# Designing a minibinder for an actinomycete phosphotransferase

The target is a phosphotransferase family protein from Actinomycetes.

Target sequence: MVQLLKRLHPLPVPDFPLGELDPFVRVSERIDVATPLTEDDRSWLRQRHEELQRQWVQRPSGLPDCVVHGDAWVGNVARTARGPILLDFERVSVGPPEWDLVSTAVKLTTTGAVSAPEYAEFCDLYGVDVTEWEGYELLAGARELRMATYAAQHAATRPEWQEEAQYRVDCLRGRRGPRPWKWTGIM

Starting binder, the first parent sequence: SYDEILQYFQMYKGAFKKGKDKKEQKETAEGYIKQIIRMLKEMVAAGEATDADKEALKNLKKLLSKLEKVGADAVLEYNKRLIKIQNDYFAAN

Folding the sequences together gives this model.
Amino acid sequence: MVQLLKRLHPLPVPDFPLGELDPFVRVSERIDVATPLTEDDRSWLRQRHEELQRQWVQRPSGLPDCVVHGDAWVGNVARTARGPILLDFERVSVGPPEWDLVSTAVKLTTTGAVSAPEYAEFCDLYGVDVTEWEGYELLAGARELRMATYAAQHAATRPEWQEEAQYRVDCLRGRRGPRPWKWTGIM
Amino acid sequence: SYDEILQYFQMYKGAFKKGKDKKEQKETAEGYIKQIIRMLKEMVAAGEATDADKEALKNLKKLLSKLEKVGADAVLEYNKRLIKIQNDYFAAN
């Protein structure tokens, strides 16, 4: 992952339009269709979305804006004869490179899916630790909201997602204790 | 370089797919083609261009000329032609 981001982020912004990064892409639609959740849970998620959206408008300064993948996780990496590549650039945009870093950082801080030594190696190779940046809680909150609404959307048509979706919402609402949380089927 | 052109092509496919209308998709396609033409011309000028680079440059120039003369309703057909030119280029390398 880190080597792919180190190739992507320094690339000159292309001559064709990418649009601006939207951390909340499809969040509203996913909440609206999340019928297995109660209306109280959906209302809470909408309020959380609005809070994060306001903070996003006034986000702290960080690294210069660049091309970002927008959905930089292991499921979007493929192997080729020339080495690994990122796939599925449907979220490609111009924005803070920290957004692509937060996808890895939440594996440490939200889910505990990576160890502290593994995360430290990622930071050493990339050159920064996004968890020490003033904007981290905002971007981690936005990433967590995307992960929770992803699960909630799938729970509407896939009963096997109903327990996971409810669990993620309960975690965000403070009903399941502190991080890390055992989120499964990560997106 | 080849790797940079491949990277911009992956970005192009994402940007085109998320275009909100055919007018925006046409602008994306025109911008992408112009950028790759510029990159290939630089390789030719530096004496670093392969036969595949020169063939792609020729085909992209022809495609851009036609695309600039048509309305946005034709953009999906021109995107298919663009993808074919690029896939043939990558297969030749």

All structures and binding changes here are computed, not measured.

## Along the first two helices

Does the binder bind better with D to N at position 3 and Y to Q at position 8? In helix 1, D3 forms a salt bridge with target R82, while Y8 rests on target P14 and hydrogen-bonds to the P12 backbone.

No, predicted binding is far worse, and the parent sequence stays. N3 hydrogen-bonds to the R82 backbone, and Q8 only grazes the target. Losing the charge pair, the aromatic ring or both could explain this.

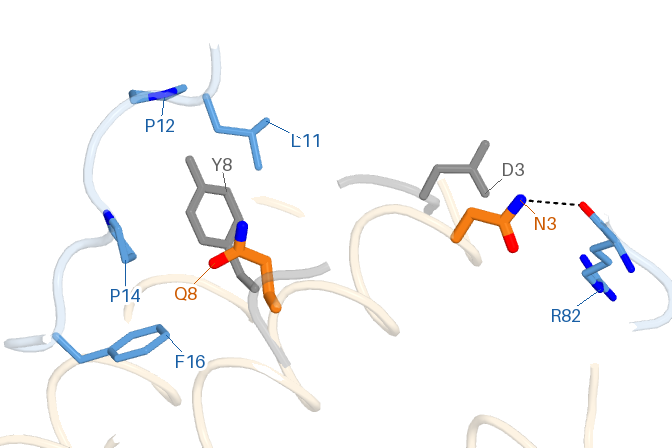
Y to Q at 8 and D to N at 3 near target L11, P12, P14, F16 and R82, with old side chains gray, new ones orange and target residues blue. Here and below, any dashes link polar atoms that lie close in one sampled model; the text counts only contacts that most of the models share.

Is a mutant with Y to W at position 2, D to Q at 3 and T to Y at 28 a downgrade? Y2 and D3 both meet target R82, and T28, in helix 2, touches target F16.

Yes, a large predicted downgrade. W2 still lies against R82, but Q3 has no steady partner, and Y28 meets target P17 instead of F16. The salt bridge is again missing, a plausible but unisolated cause.

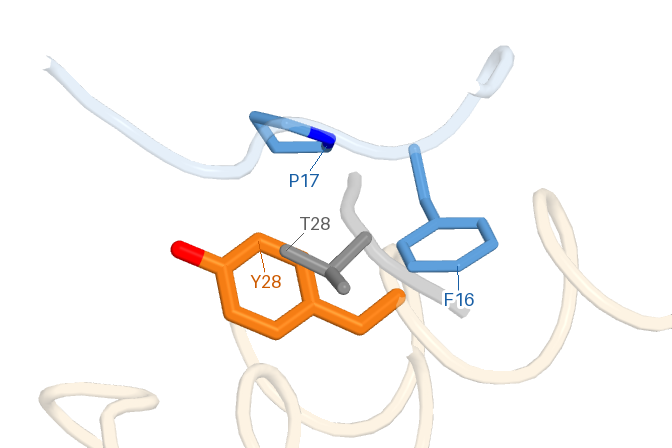
T to Y at 28, with target F16 and P17.

Is it true that E to F at position 4 and K to D at 18 change binding very little? Binder E4 touches target L11, and K18 hydrogen-bonds to the backbone of target L18 and V92.

False; modelled binding deteriorates sharply. F4 spreads over target P10, L11 and P12, but D18 loses its hold, and binder Y12 and A15 leave target F16. Aspartate cannot donate hydrogen bonds to backbone carbonyls as lysine can, which may outweigh the added packing.

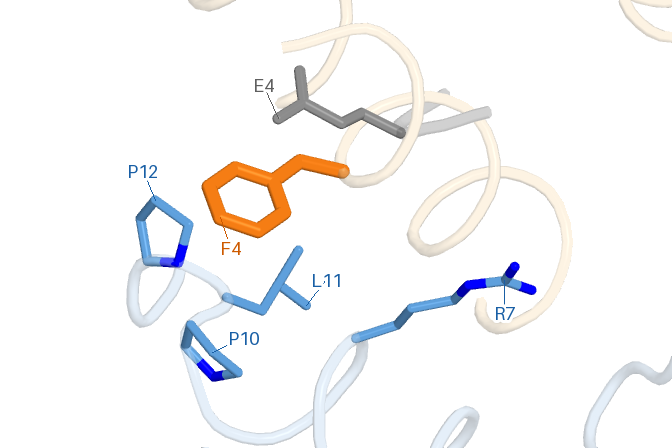
E to F at 4, with target R7, P10, L11 and P12.

## Around target D15, F16 and F89

Does the binder hold more tightly or more loosely with E to R at position 27, Q to P at 35 and R to A at 38? In helix 2, E27 has no steady contact, Q35 lies against target P14 and D15 and hydrogen-bonds to the D15 backbone, and R38 pairs with the D15 charge.

Far more loosely, by prediction, and no reliable bound structure emerges. Proline is a natural suspect, since it removes the side-chain hydrogen bond and tends to disrupt helices.

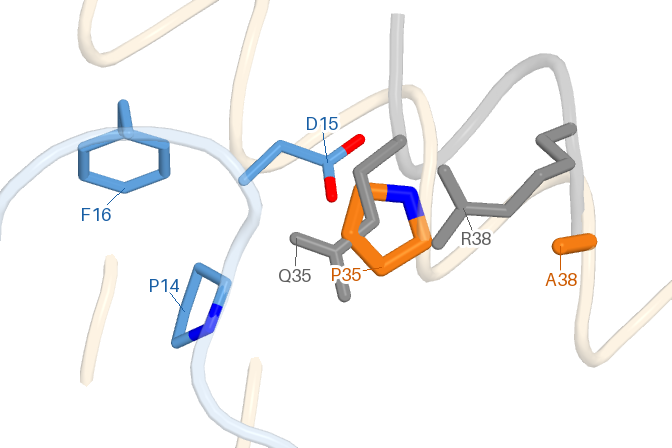
Q to P at 35 and R to A at 38, with target P14, D15 and F16.

Do G to V at position 31 and Y to I at 32 improve or worsen binding? Binder G31 only brushes target D15 and F16, while Y32 packs against F16.

They greatly worsen predicted binding, leaving the pose uncertain. Both new side chains branch close to the backbone, which suits helices poorly, and isoleucine lacks the ring that may help hold F16.

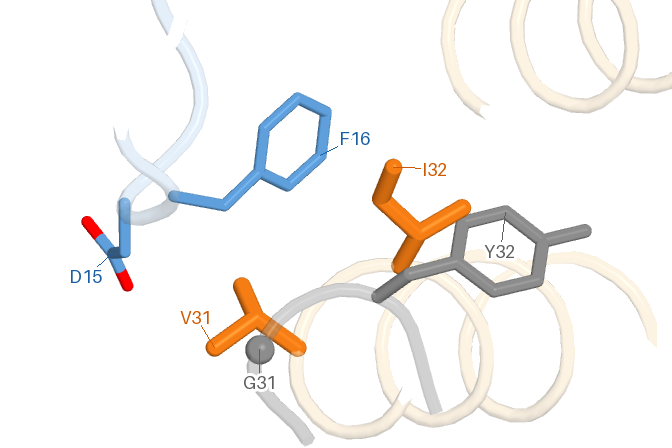
G to V at 31 and Y to I at 32, with target D15 and F16.

Is binding better with M to A at position 11, G to L at 31 and G to S at 71? Binder M11 nestles among target F16, V67, F89 and V92. G31 skims the target, and G71, in a loop, makes no lasting contact.

No, it is predicted to be far worse, with no dependable pose. Alanine probably cannot fill the hydrophobic space that methionine occupies.

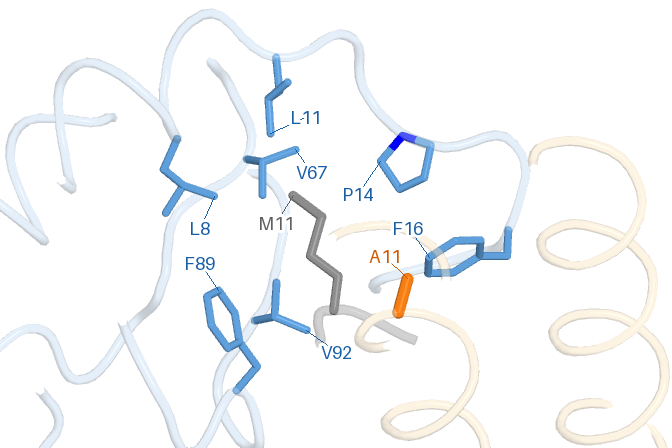
M to A at 11, laid onto the parent's pose, with target F16, V67, F89 and V92.

Should K to G at position 18 with Q to H at 35 count as a downgrade? Both old residues hydrogen-bond to the target backbone, K18 at L18 and V92, and Q35 at D15.

Yes, a steep computed downgrade, without a trustworthy bound arrangement. Glycine has no side chain to offer, and histidine may not reproduce glutamine's geometry, so two anchors could be lost together.

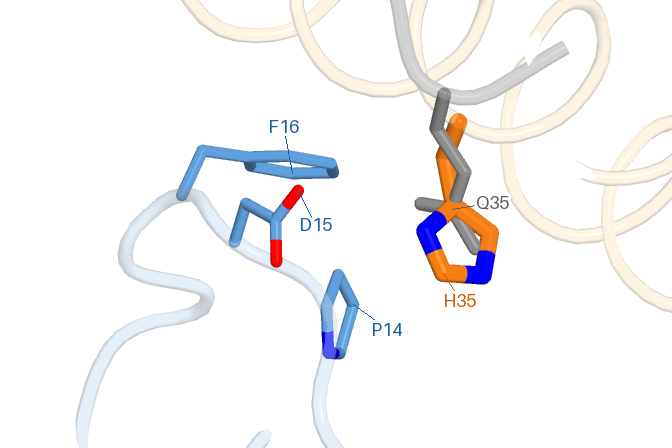
Q to H at 35, with target P14, D15 and F16.

Is it true that Y to Q at position 2, E to S at 27 and Y to F at 32 make little difference? Y2 leans on target R82, E27 has no regular partner, and Y32 meets target F16.

False; predicted binding deteriorates. F32 keeps the F16 contact, but Q2 leaves R82, S27 gains nothing, and binder Q35 stops packing against target D15. These contacts do not single out a cause.

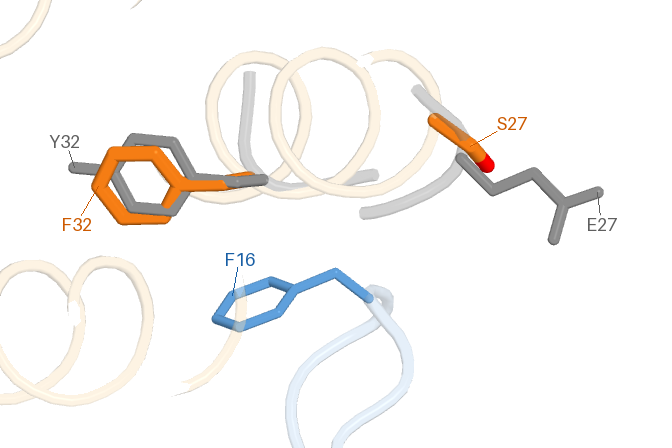
Y to F at 32 and E to S at 27, with target F16.

Is the grip tighter or looser with G to S at position 14 and R to E at 38? Binder G14 sits at the fringe of target F89 and E90, and R38 forms its salt bridge with target D15.

Much looser in the prediction, which finds no convincing pose. Glutamate could repel D15, and serine's hydroxyl may be a poor match for the F89 ring.

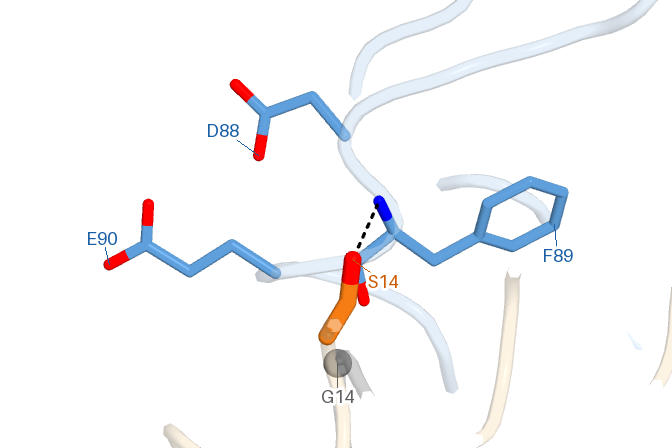
G to S at 14, with target D88, F89 and E90.

Do E to P at position 4, M to R at 11 and E to F at 27 help or hurt? E4 touches target L11, M11 fills the hydrophobic patch between target F16 and F89, and E27 has no stable contact.

They hurt predicted binding badly, and the binder cannot be placed reliably. Arginine would bring a charge into a greasy site, while proline may disturb the start of helix 1.

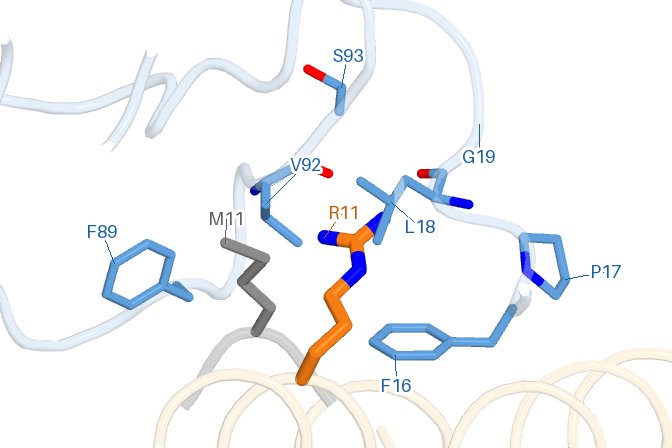
M to R at 11, laid onto the parent's pose, with target F16, L18, F89 and V92.

Does the binder do better with M to E at position 11, Y to L at 32 and Q to K at 35? M11 and Y32 both contact target F16, and Q35 holds target P14 and D15.

No, modelled binding is far worse, again with no settled pose. Burying glutamate is likely costly. Small, positive and negative replacements for M11 all accompany large losses, though always alongside other swaps.

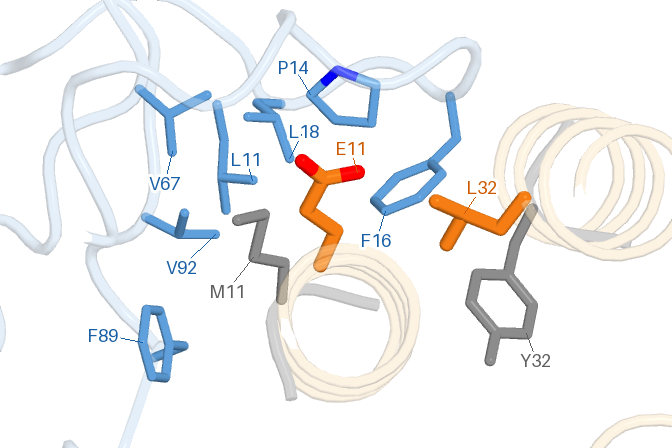
M to E at 11 and Y to L at 32, laid onto the parent's pose, with target P14, F16, V67, F89 and V92.

Is G to L at position 31 with F to Y at 90 a downgrade? Binder G31 hardly reaches target D15 and F16, and F90, in helix 4, has no steady target contact.

No, it is a predicted upgrade, and this mutant becomes the parent sequence. L31 packs against F16, while Y90 still has no partner. Binder M11 also gains target P14, and Q7 loses target L8. Leucine suits helices and plausibly fills a gap beside F16, although the swaps are not separated. Its earlier appearance in a losing mutant suggests it cannot make up for alanine at 11.

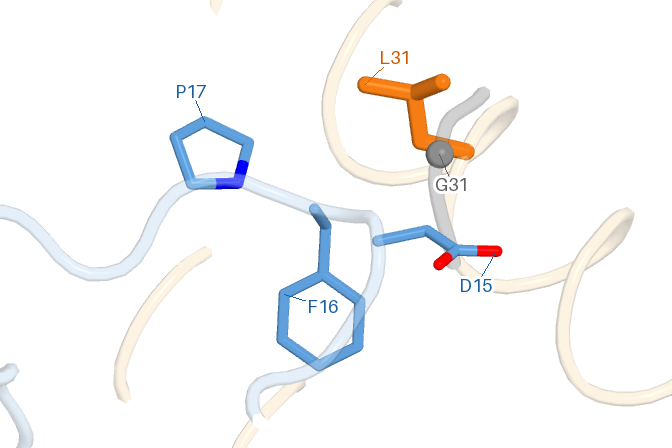
G to L at 31, with target D15, F16 and P17.

## Target E90, R82 and L11 and their surroundings

Is it true that K to Y at position 17 and Q to V at 35 barely alter binding? Binder K17 forms a salt bridge with target E90, and Q35 touches target P14 and bonds to the D15 backbone.

False; computed binding weakens, so neither swap is kept. Y17 has no lasting contact, and V35 retains only packing against D15. The lost polar contacts may outweigh new packing by binder Y8, M11 and T28.

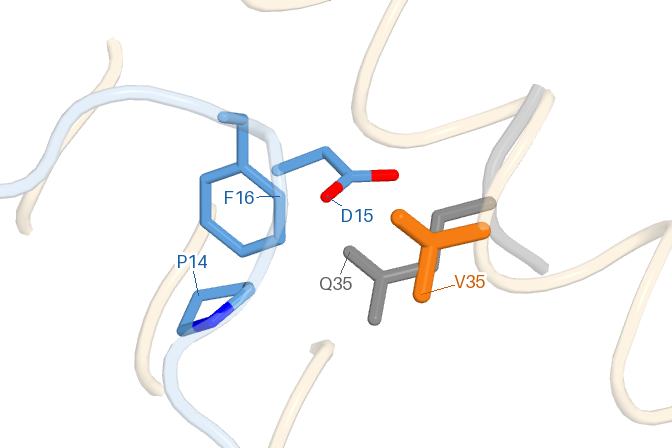
Q to V at 35, with target P14, D15 and F16.

Does the binder hold more tightly or loosely with Y to L at position 2 and R to Q at 38? Y2 rests on target R82, and R38 pairs with target D15.

Neither; it is expected to bind about as well, and the parent sequence stays. Both contacts disappear, so they seem dispensable here. That hints that earlier losses involving these positions owe more to the accompanying swaps or, for E38, to charge repulsion.

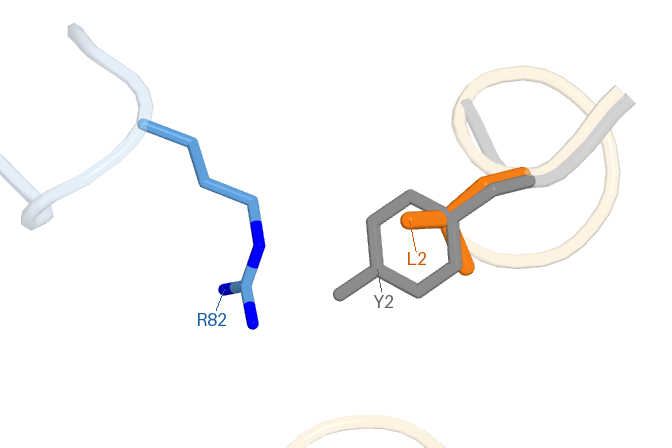
Y to L at 2, with target R82.

Do Q to L at position 7, G to A at 14 and L to I at 67 improve or worsen binding? Binder Q7 touches target L11, G14 just skirts target F89 and E90, and L67, in helix 3, has no steady contact.

They improve predicted binding, and all three enter the parent sequence. L7 meets target L8, L11 and F89, A14 lies against F89, and I67 remains unpartnered. Binder Q10 gains a hydrogen bond to the target L86 backbone, while K17 loses its salt bridge and M11 trades target V92 for L18. Better hydrophobic coverage of F89 is a likely reason, but no single swap can take the credit.

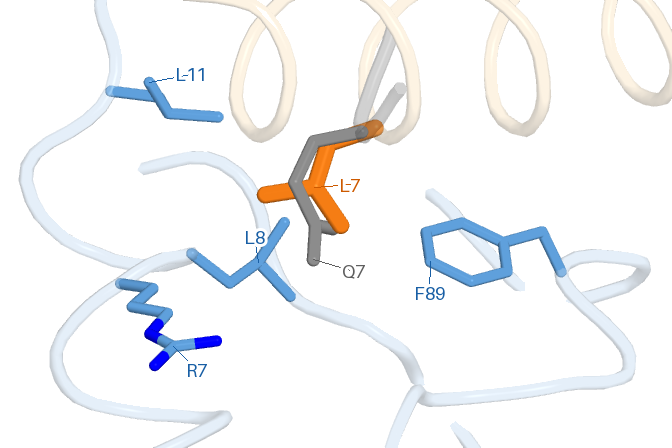
Q to L at 7, with target R7, L8, L11 and F89.

Is binding better with E to Q at position 4, Y to E at 12 and N to K at 93? E4 touches target L11, Y12 meets target F16, and N93, at the binder's tail, grazes target R82.

No, the prediction is worse, and the swaps are dropped. Each new residue keeps its predecessor's contact, but binder D3 loses its salt bridge with R82. That loss may matter, as may putting a charge against F16.

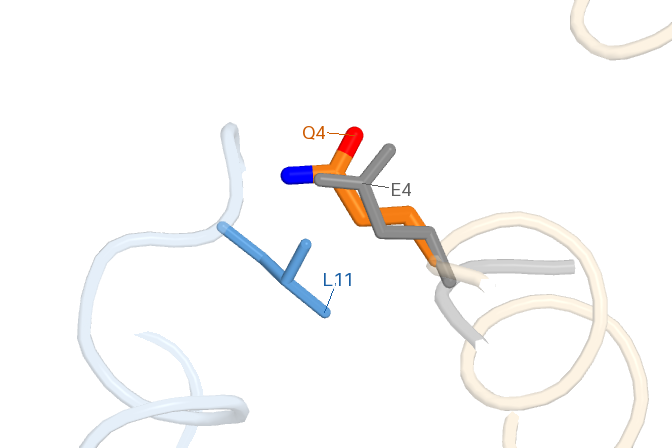
E to Q at 4, with target L11.

## What this target wants

The best design carries Q to L at 7, G to A at 14, G to L at 31, L to I at 67 and F to Y at 90. It is predicted to bind far better than the start, with a confidently modelled interface.

Final sequence: SYDEILLYFQMYKAAFKKGKDKKEQKETAELYIKQIIRMLKEMVAAGEATDADKEALKNLKKLLSKIEKVGADAVLEYNKRLIKIQNDYYAAN

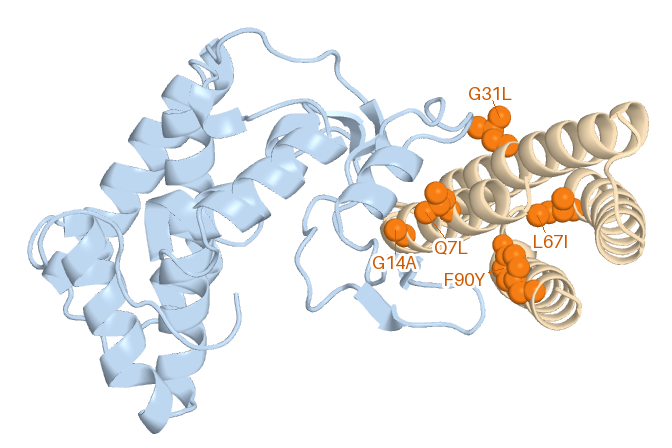
The final complex, with the target pale blue, the binder pale orange and side chains that differ from the start as orange spheres.

The predictions favor hydrophobic coverage of target F16 and F89. Binder M11 reaches both, with Y12, A15, T28, L31 and Y32 around F16, and L7, Q10 and a small, nonpolar A14 against F89. They also favor keeping Y8 on target P14, hydrogen-bonding side chains at K18 and Q35 for the target's backbone, and an acidic D3 opposite target R82. The contacts of binder Y2, K17 and R38 appear less important.

Since every mutant combines swaps, the warnings are inferences. The predictions disfavor shrinking or charging position 11, acidic residues at 12, 18 or 38, proline in the contact helices, and valine or isoleucine at 31 and 32.